# Side-chain swaps in a minibinder against a Moraxella DUF4298 protein

The starting design was a 63-residue minibinder that laid two helices and a C-terminal tail against a largely helical DUF4298 domain-containing protein from Moraxella.

Target: MQERINEIQELYRQWLKLNENSERILDELCQRQKIIKKLLAFYESDYRKFYDAIDGGASVDLTTKGEYSIMSEDALWNVFVEERELYEELEKLISPD

Starting design: MKIEEMSSDEILKLIYLLAVYYKPAAKSGKMSPEQRKEYEEAREIGKAFLKEQKEELAIFSKR

Computed backbone of the complex, before any changes:
Amino acid sequence: MQERINEIQELYRQWLKLNENSERILDELCQRQKIIKKLLAFYESDYRKFYDAIDGGASVDLTTKGEYSIMSEDALWNVFVEERELYEELEKLISPD
Amino acid sequence: MKIEEMSSDEILKLIYLLAVYYKPAAKSGKMSPEQRKEYEEAREIGKAFLKEQKEELAIFSKR
């Protein structure tokens, strides 16, 4: 009895936190999509040129706050993979089956 | 569907509502015929938008 009550109490606590975040989830989806458009535009226009310049000795500070540099080999590529996978999951979520 | 009539923000919010409100309501049988028509139209808009976003990113795959 006690273990089951504890389990349900924890699920309720988690639901309360998620419920408070509902509006934020919508805003984050919108902001995420806007950011992706800007990252993709840079990737298609400037990324290769900057990569070649840095490889050729251009002096650029690539220091971050703990995340991978956008000029690393896979950082932006993996962002676009993850975003495409998100869209695939959203398609499944709204499909009737 | 013509997504230029709705902003990306509006369509993303519609996709959220499709998942958390309309789909459960359809499963419960609490939709009028008018509401079901609206649901089906909204779903087609969301599907078309997601297809376009996926196509823009189609070349990216896990390495």
């Amino acid at each position: 009895m006690q273990e089951r009550i504890n389990e349900i109490q924890e699920l309720y606590r988690q639901w309360l936190k998620l419920n408070e975040n509902s509006e934020r989830i919508l805003d984050e989806l919108c902001q995420r999509q806007k950011i992706i458009k800007k990252l993709l535009a840079f990737y298609e226009s400037d990324y290769r040129k900057f990569y070649d310049a840095i490889d050729g000795g251009a002096s650029v500070d690539l220091t971050t706050k703990g995340e991978y540099s956008i000029m690393s080999e896979d950082a932006l590529w993996n962002v676009f993979v993850e975003e495409r996978e998100l869209y695939e999951e959203l398609e499944k979520l709204i499909s009737p089956d | 569907m013509k997504i230029e009539e709705m902003s990306s923000d509006e369509i993303l919010k519609l996709i959220y509502l499709l998942a958390v409100y309309y789909k459960p309501a359809a499963k419960s049988g609490k939709m009028s015929p008018e509401q079901r028509k609206e649901y089906e139209e909204a779903r087609e808009i969301g599907k078309a938008f997601l297809k376009e976003q996926k196509e823009e990113l189609a070349i990216f795959s896990k390495r």

The binder's first helix ran from target Leu26 and Cys30 to Leu93 and Ile94. Its second crossed target Tyr87 and Lys37, and the tail reached target Trp77. All structures and binding effects were computed rather than measured.

## The tail and the neighbouring helix contacts

The first variant combined D9N and R63D. Binder Asp9 had formed a salt bridge with target Lys34, and Arg63 with target Asp74 while resting on Trp77. Set against the running best, then the starting design, it was predicted to be a far weaker binder. No reliable pose emerged, but removing both charge pairs was a plausible cause.

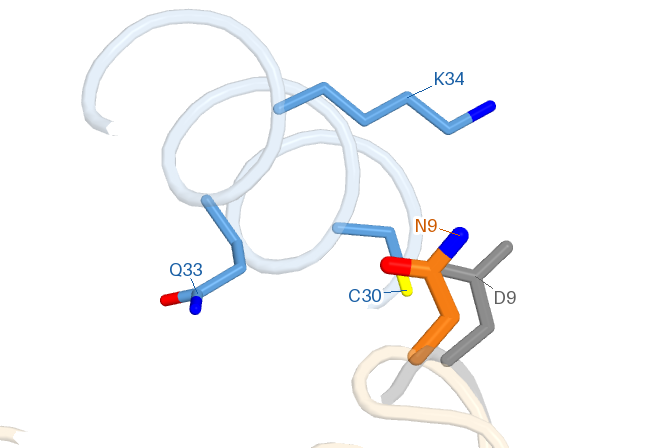
D9N beside target Cys30, Gln33 and Lys34, with the old side chain gray, the new one orange and target residues blue. In every panel, a dashed line is a polar contact in that particular model; only those that persist from model to model count as bonds in the text.

E56D and S61H replaced Glu56, which paired with target Lys37 and touched Leu40, and Ser61, whose backbone hydrogen-bonded to target Trp77. With these swaps, predicted binding went down. Asp56 only grazed Leu40, probably being too short for the salt bridge, and His61 found no stable partner.

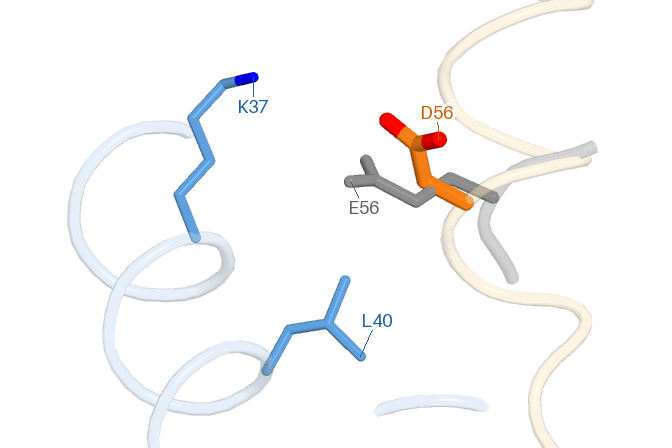
E56D beside target Lys37 and Leu40.

L50F and Q53M altered Leu50, which lay against target Tyr87, Leu90 and Glu91, and Gln53, which hydrogen-bonded to target Gln33 and Lys37. The pair produced far looser modelled binding than the running best. The binder could not be placed with confidence; crowding by the ring or lost hydrogen bonding may have been responsible.

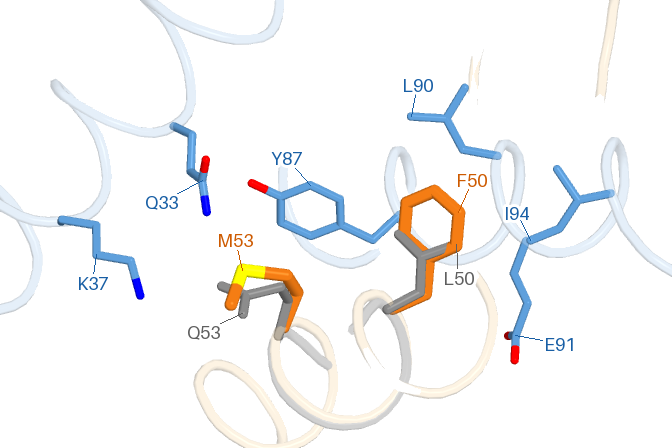
L50F and Q53M among target Gln33, Lys37, Tyr87, Leu90, Glu91 and Ile94.

K62L and R63L exchanged the tail residues that formed salt bridges with target Glu85 and Asp74. The variant was predicted to underperform the running best. Neither leucine held a contact, suggesting that these acidic surroundings offered them little.

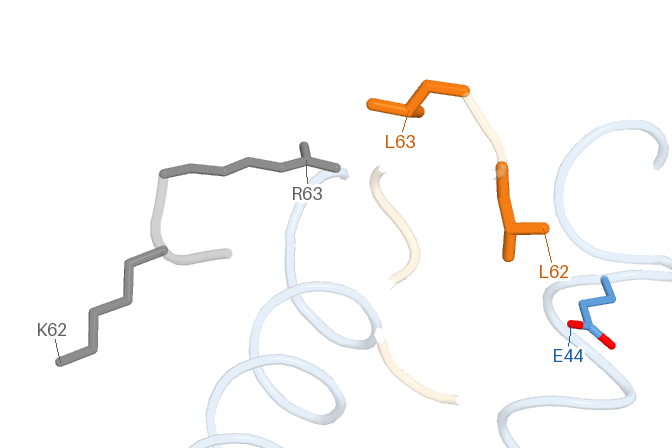
R63L and K62L with target Glu44, the old binder superposed on the new pose.

K54Q and F60H changed Lys54, salt-bridged to target Glu91, and Phe60, nestled among target Leu40, Tyr43, Trp77, Phe80 and Val81. This variant was a weaker predicted binder than the running best. Gln54 hydrogen-bonded to Glu91, whereas His60 merely brushed Trp77, so the poorly filled hydrophobic pocket was the likelier cause.

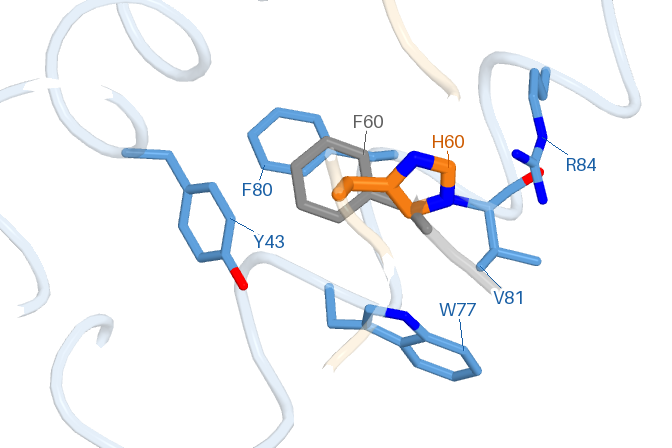
F60H with target Tyr43, Trp77, Phe80, Val81 and Arg84, the old binder superposed on the new pose.

Y16L and K62I replaced Tyr16, which rested on target Leu26, and Lys62, the partner of target Glu85. Computed binding fell. Leu16 touched target Leu26 and Leu29, and Ile62 met target Val81, but this nonpolar contact apparently did not make up for the lost ring or charge.

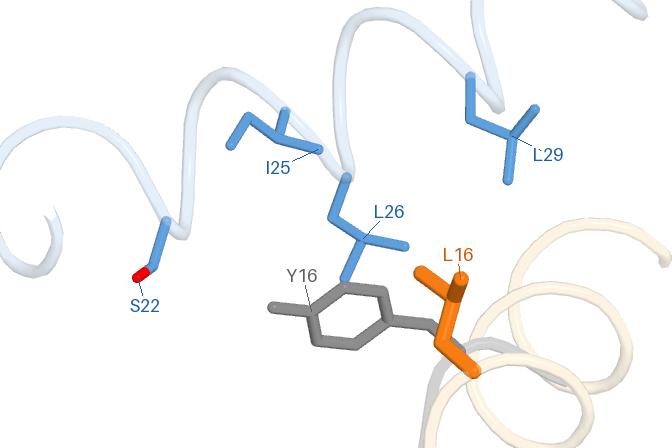
Y16L beside target Ser22, Ile25, Leu26 and Leu29.

M31L and I59P concerned binder loop residues: Met31 had no lasting target contact, and Ile59 skimmed target Trp77. They produced looser predicted binding than the running best. The contacts were unchanged and gave no explanation, although proline may have constrained the tail.

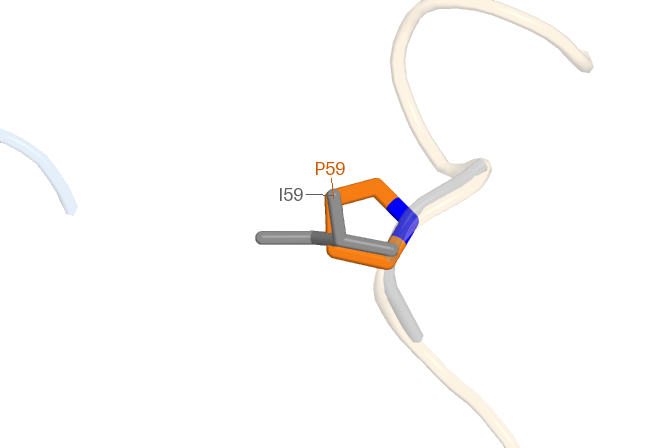
I59P, with no target residue near enough to be drawn.

S8D and R63N changed Ser8, which grazed target Gln33, and Arg63, which engaged target Asp74 and Trp77. In the model, the variant performed much like the running best, and it was not retained. Asp8 hydrogen-bonded to Gln33 in place of binder Gln53, while Asn63 lost hold of the target. A gain and a loss may have cancelled.

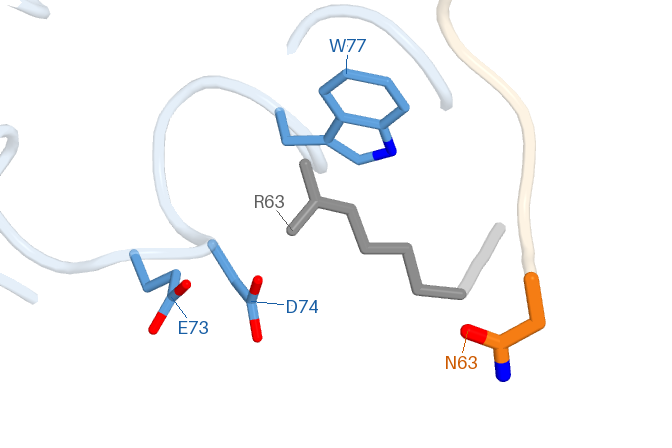
R63N beside target Glu73, Asp74 and Trp77.

Y16N and E56I replaced the ring on target Leu26 and the carboxylate paired with target Lys37. Against the running best, this was a far weaker predicted binder. It had no dependable pose, though each swap plausibly mismatched its site, one putting an amide by a leucine and the other a hydrocarbon by a charge.

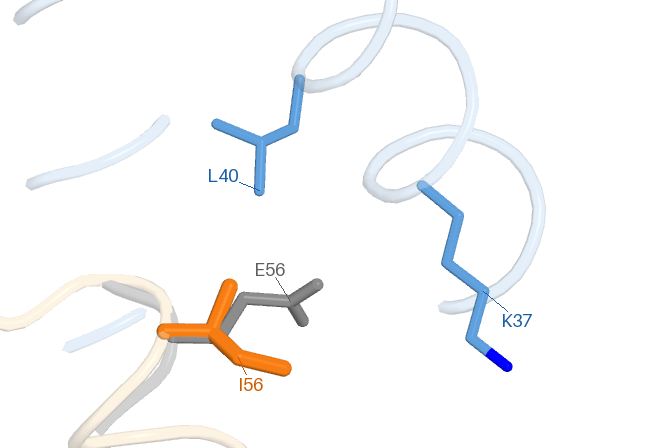
E56I beside target Lys37 and Leu40.

S61G and R63Y altered tail residues that both contacted target Trp77, with Arg63 also bridging to target Asp74. Predicted binding declined. Gly61 kept the backbone hydrogen bond, but Tyr63 made no persistent contact. The lost arginine contacts or a more flexible tail could have accounted for this.

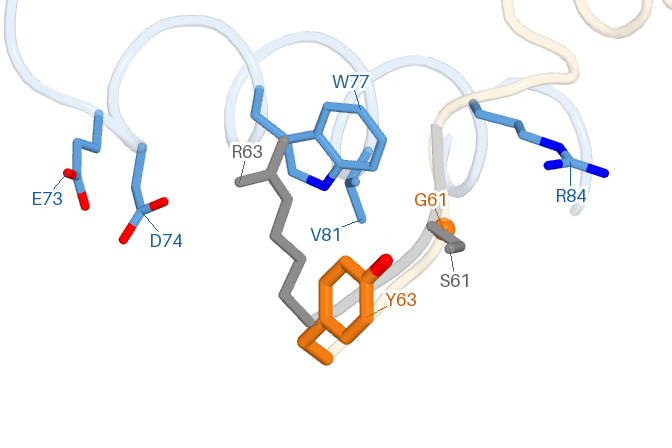
S61G and R63Y with target Glu73, Asp74, Trp77, Val81 and Arg84.

## The helical face from target Gln33 to Asp97

S8D and F49W changed Ser8 and Phe49, each only lightly in touch with target Gln33. The variant was predicted to outperform the running best, and both swaps were carried forward. Asp8 took over the Gln33 hydrogen bond from binder Gln53, and Trp49 spanned target Gln33 and Tyr87. The larger ring probably covered more surface, though neither swap was tested alone.

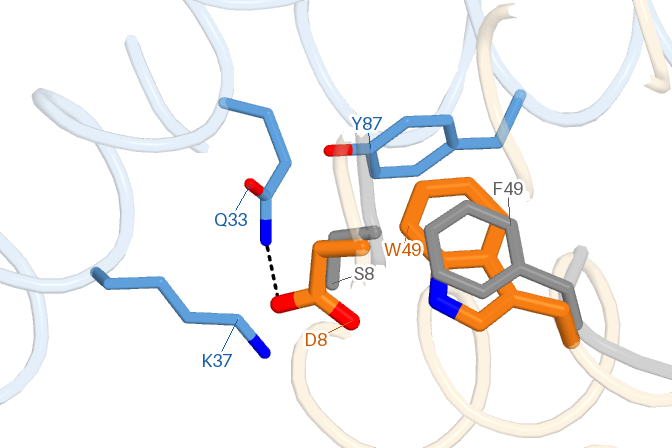
F49W and S8D with target Gln33, Lys37 and Tyr87.

I15P and L18F replaced first-helix residues lying against target Leu90 and Ile94, respectively. The result was a far weaker predicted binder than the new running best. Pro15 touched target Leu90, Leu93 and Ile94, and Phe18 kept Ile94, but binder Asp8 and Leu12 lost target Gln33. Proline, lacking a backbone NH, probably distorted the helix.

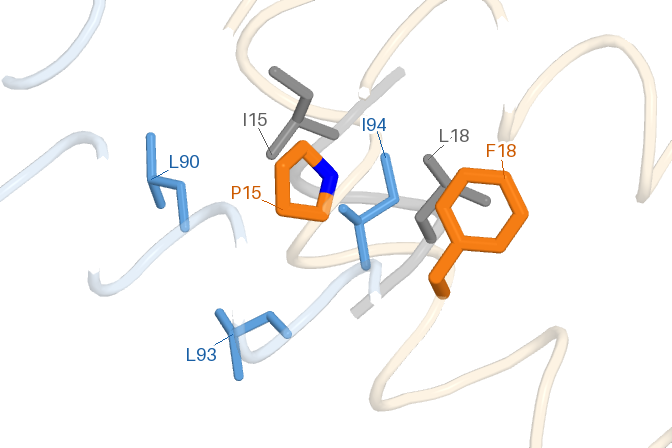
I15P and L18F with target Leu90, Leu93 and Ile94.

K47I and K54Q exchanged Lys47, which just reached target Ile94, and Lys54, which paired with target Glu91 and touched Arg84, Tyr87 and Glu88. Predicted binding went up, and both swaps joined the running best. Ile47 settled against target Glu91, Ile94 and Ser95, Gln54 hydrogen-bonded to Glu91, and binder Ile15 and Leu50 also gained contact with Ile94. Better burial of Ile94 was a likely reason, although the swaps were not separated.

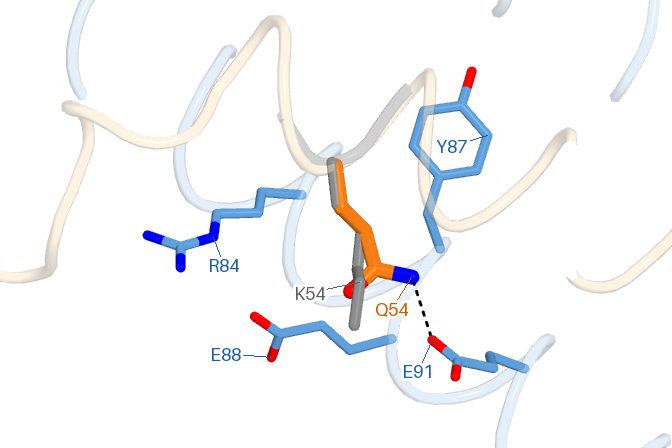
K54Q beside target Arg84, Tyr87, Glu88 and Glu91.

K23L and Q53L came next. Binder Lys23 had hydrogen-bonded to the target backbone at Leu93 and Ser95 and paired with Asp97, while Gln53 bonded to target Lys37. The swaps produced far looser computed binding than the running best. No trustworthy pose was obtained, but leucine could supply none of these polar bonds, which probably mattered.

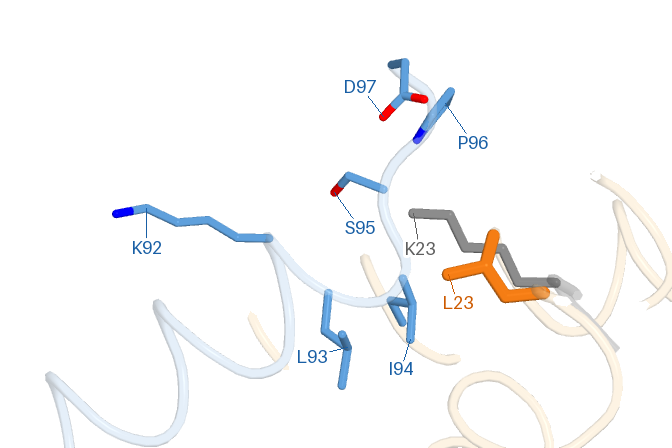
K23L with target Lys92, Leu93, Ile94, Ser95, Pro96 and Asp97.

Q53L and E56D changed the binder residues that held target Lys37 by a hydrogen bond and a salt bridge. The variant was predicted to fall short of the running best. Leu53 still touched target Tyr87 and Asp56 brushed target Leu40, but both let go of Lys37, which paired with binder Asp8 instead. The milder loss here suggested that K23L had contributed to the preceding large one.

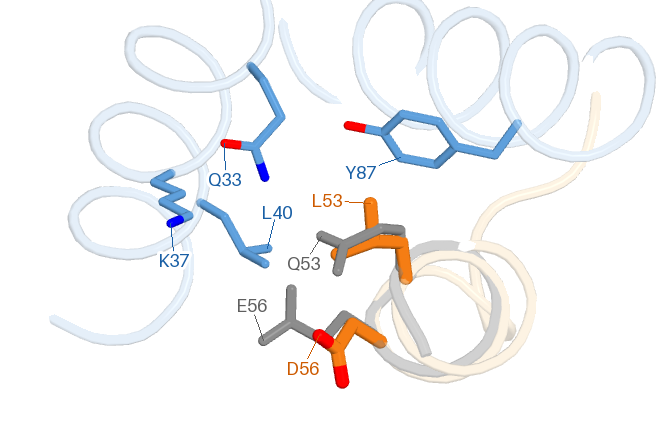
Q53L and E56D with target Gln33, Lys37, Leu40 and Tyr87.

## The rim of the interface

K51A and I59E replaced Lys51, which lay along target Glu91, and Ile59, at the fringe of target Trp77. This variant was a weaker modelled binder than the running best. Neither new residue held a contact, and binder Phe60 lost target Trp77 and Val81 while gaining Glu44. The shifted tail may have explained the loss.

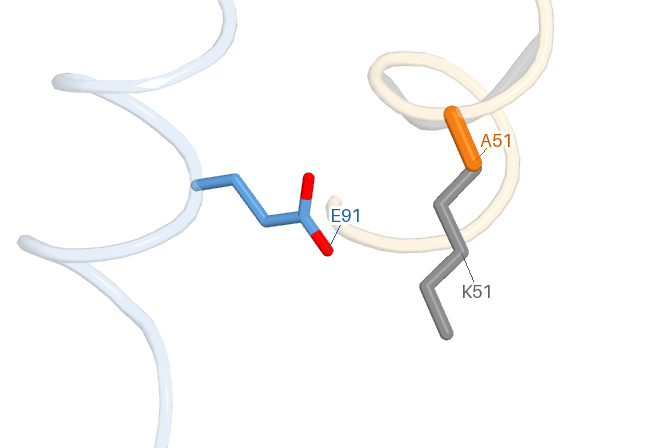
K51A beside target Glu91.

K13A and K27E altered Lys13, which leaned on target Leu26, and Lys27, salt-bridged to target Asp97. Predicted binding stayed about level, and the swaps were not kept. Ala13 still reached Leu26 and Glu27 had no regular partner, suggesting that this salt bridge added little.

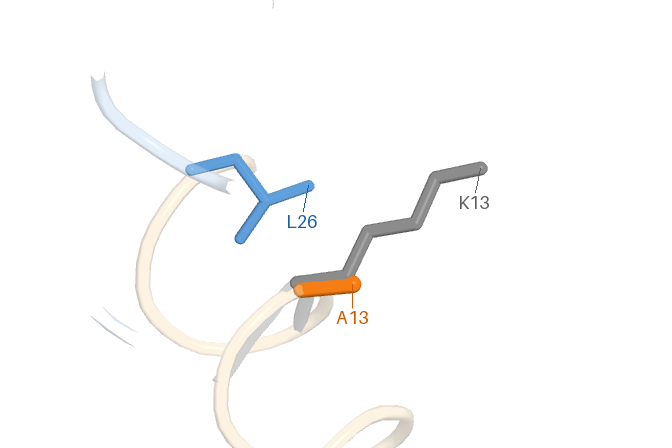
K13A beside target Leu26.

K13R and R43A changed residues resting on target Leu26 and Pro96, respectively. They produced predicted binding roughly equivalent to the running best and were not retained. Both contacts survived, and binder Tyr39 newly engaged target Ile94 and Pro96, so these positions appeared tolerant of side-chain length.

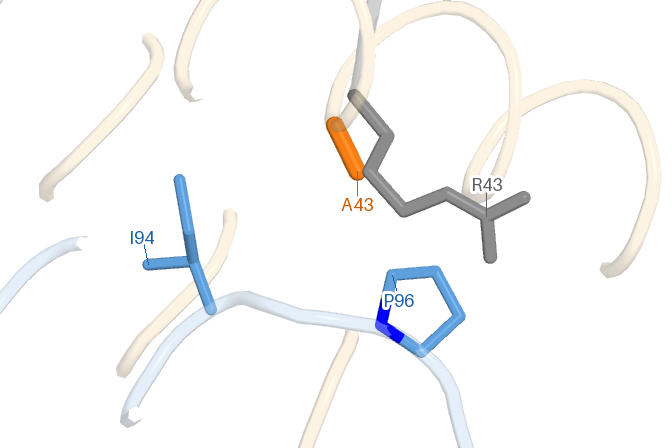
R43A beside target Ile94 and Pro96.

## The interface as a whole

The best design overall carried S8D, K47I, F49W and K54Q, and was predicted to bind far better than the start.

Final design: MKIEEMSDDEILKLIYLLAVYYKPAAKSGKMSPEQRKEYEEAREIGIAWLKEQQEELAIFSKR

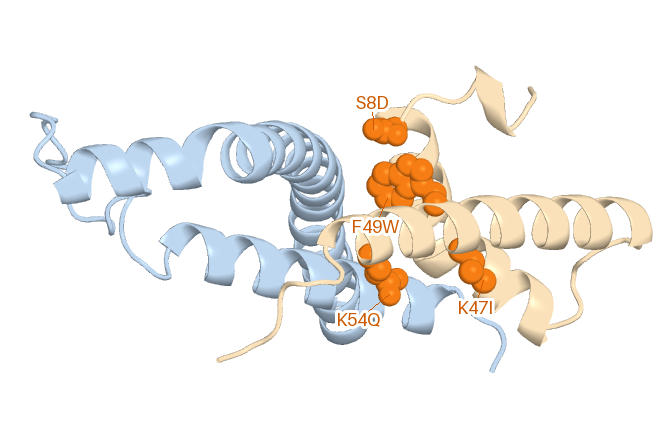
The final complex, with the target pale blue, the binder pale orange and side chains differing from the start as orange spheres.

The predictions favored a hydrophobic binder face with polar anchors, although paired swaps left each position's role an inference. Binder Phe60 filled the pocket by target Trp77 and Phe80, next to binder Leu57, which was never varied. Leucine at binder position 50 and a large aromatic at 49 suited target Tyr87, while a branched nonpolar residue at 47 helped cover target Ile94.

Among polar residues, the predictions favored binder Lys23 at the end of the target's last helix, Gln53 and the long acid Glu56 at target Lys37, Asp8 at target Gln33, and Gln54 at target Glu91. They also supported keeping binder Asp9, Tyr16 and the basic tail, although losing Arg63 was tolerated alongside S8D. Binder positions 13, 27 and 43 accepted the swaps tried. The predictions argued against proline in the first helix or tail, histidine in the hydrophobic pocket, and shortening Glu56 or making the polar anchors nonpolar.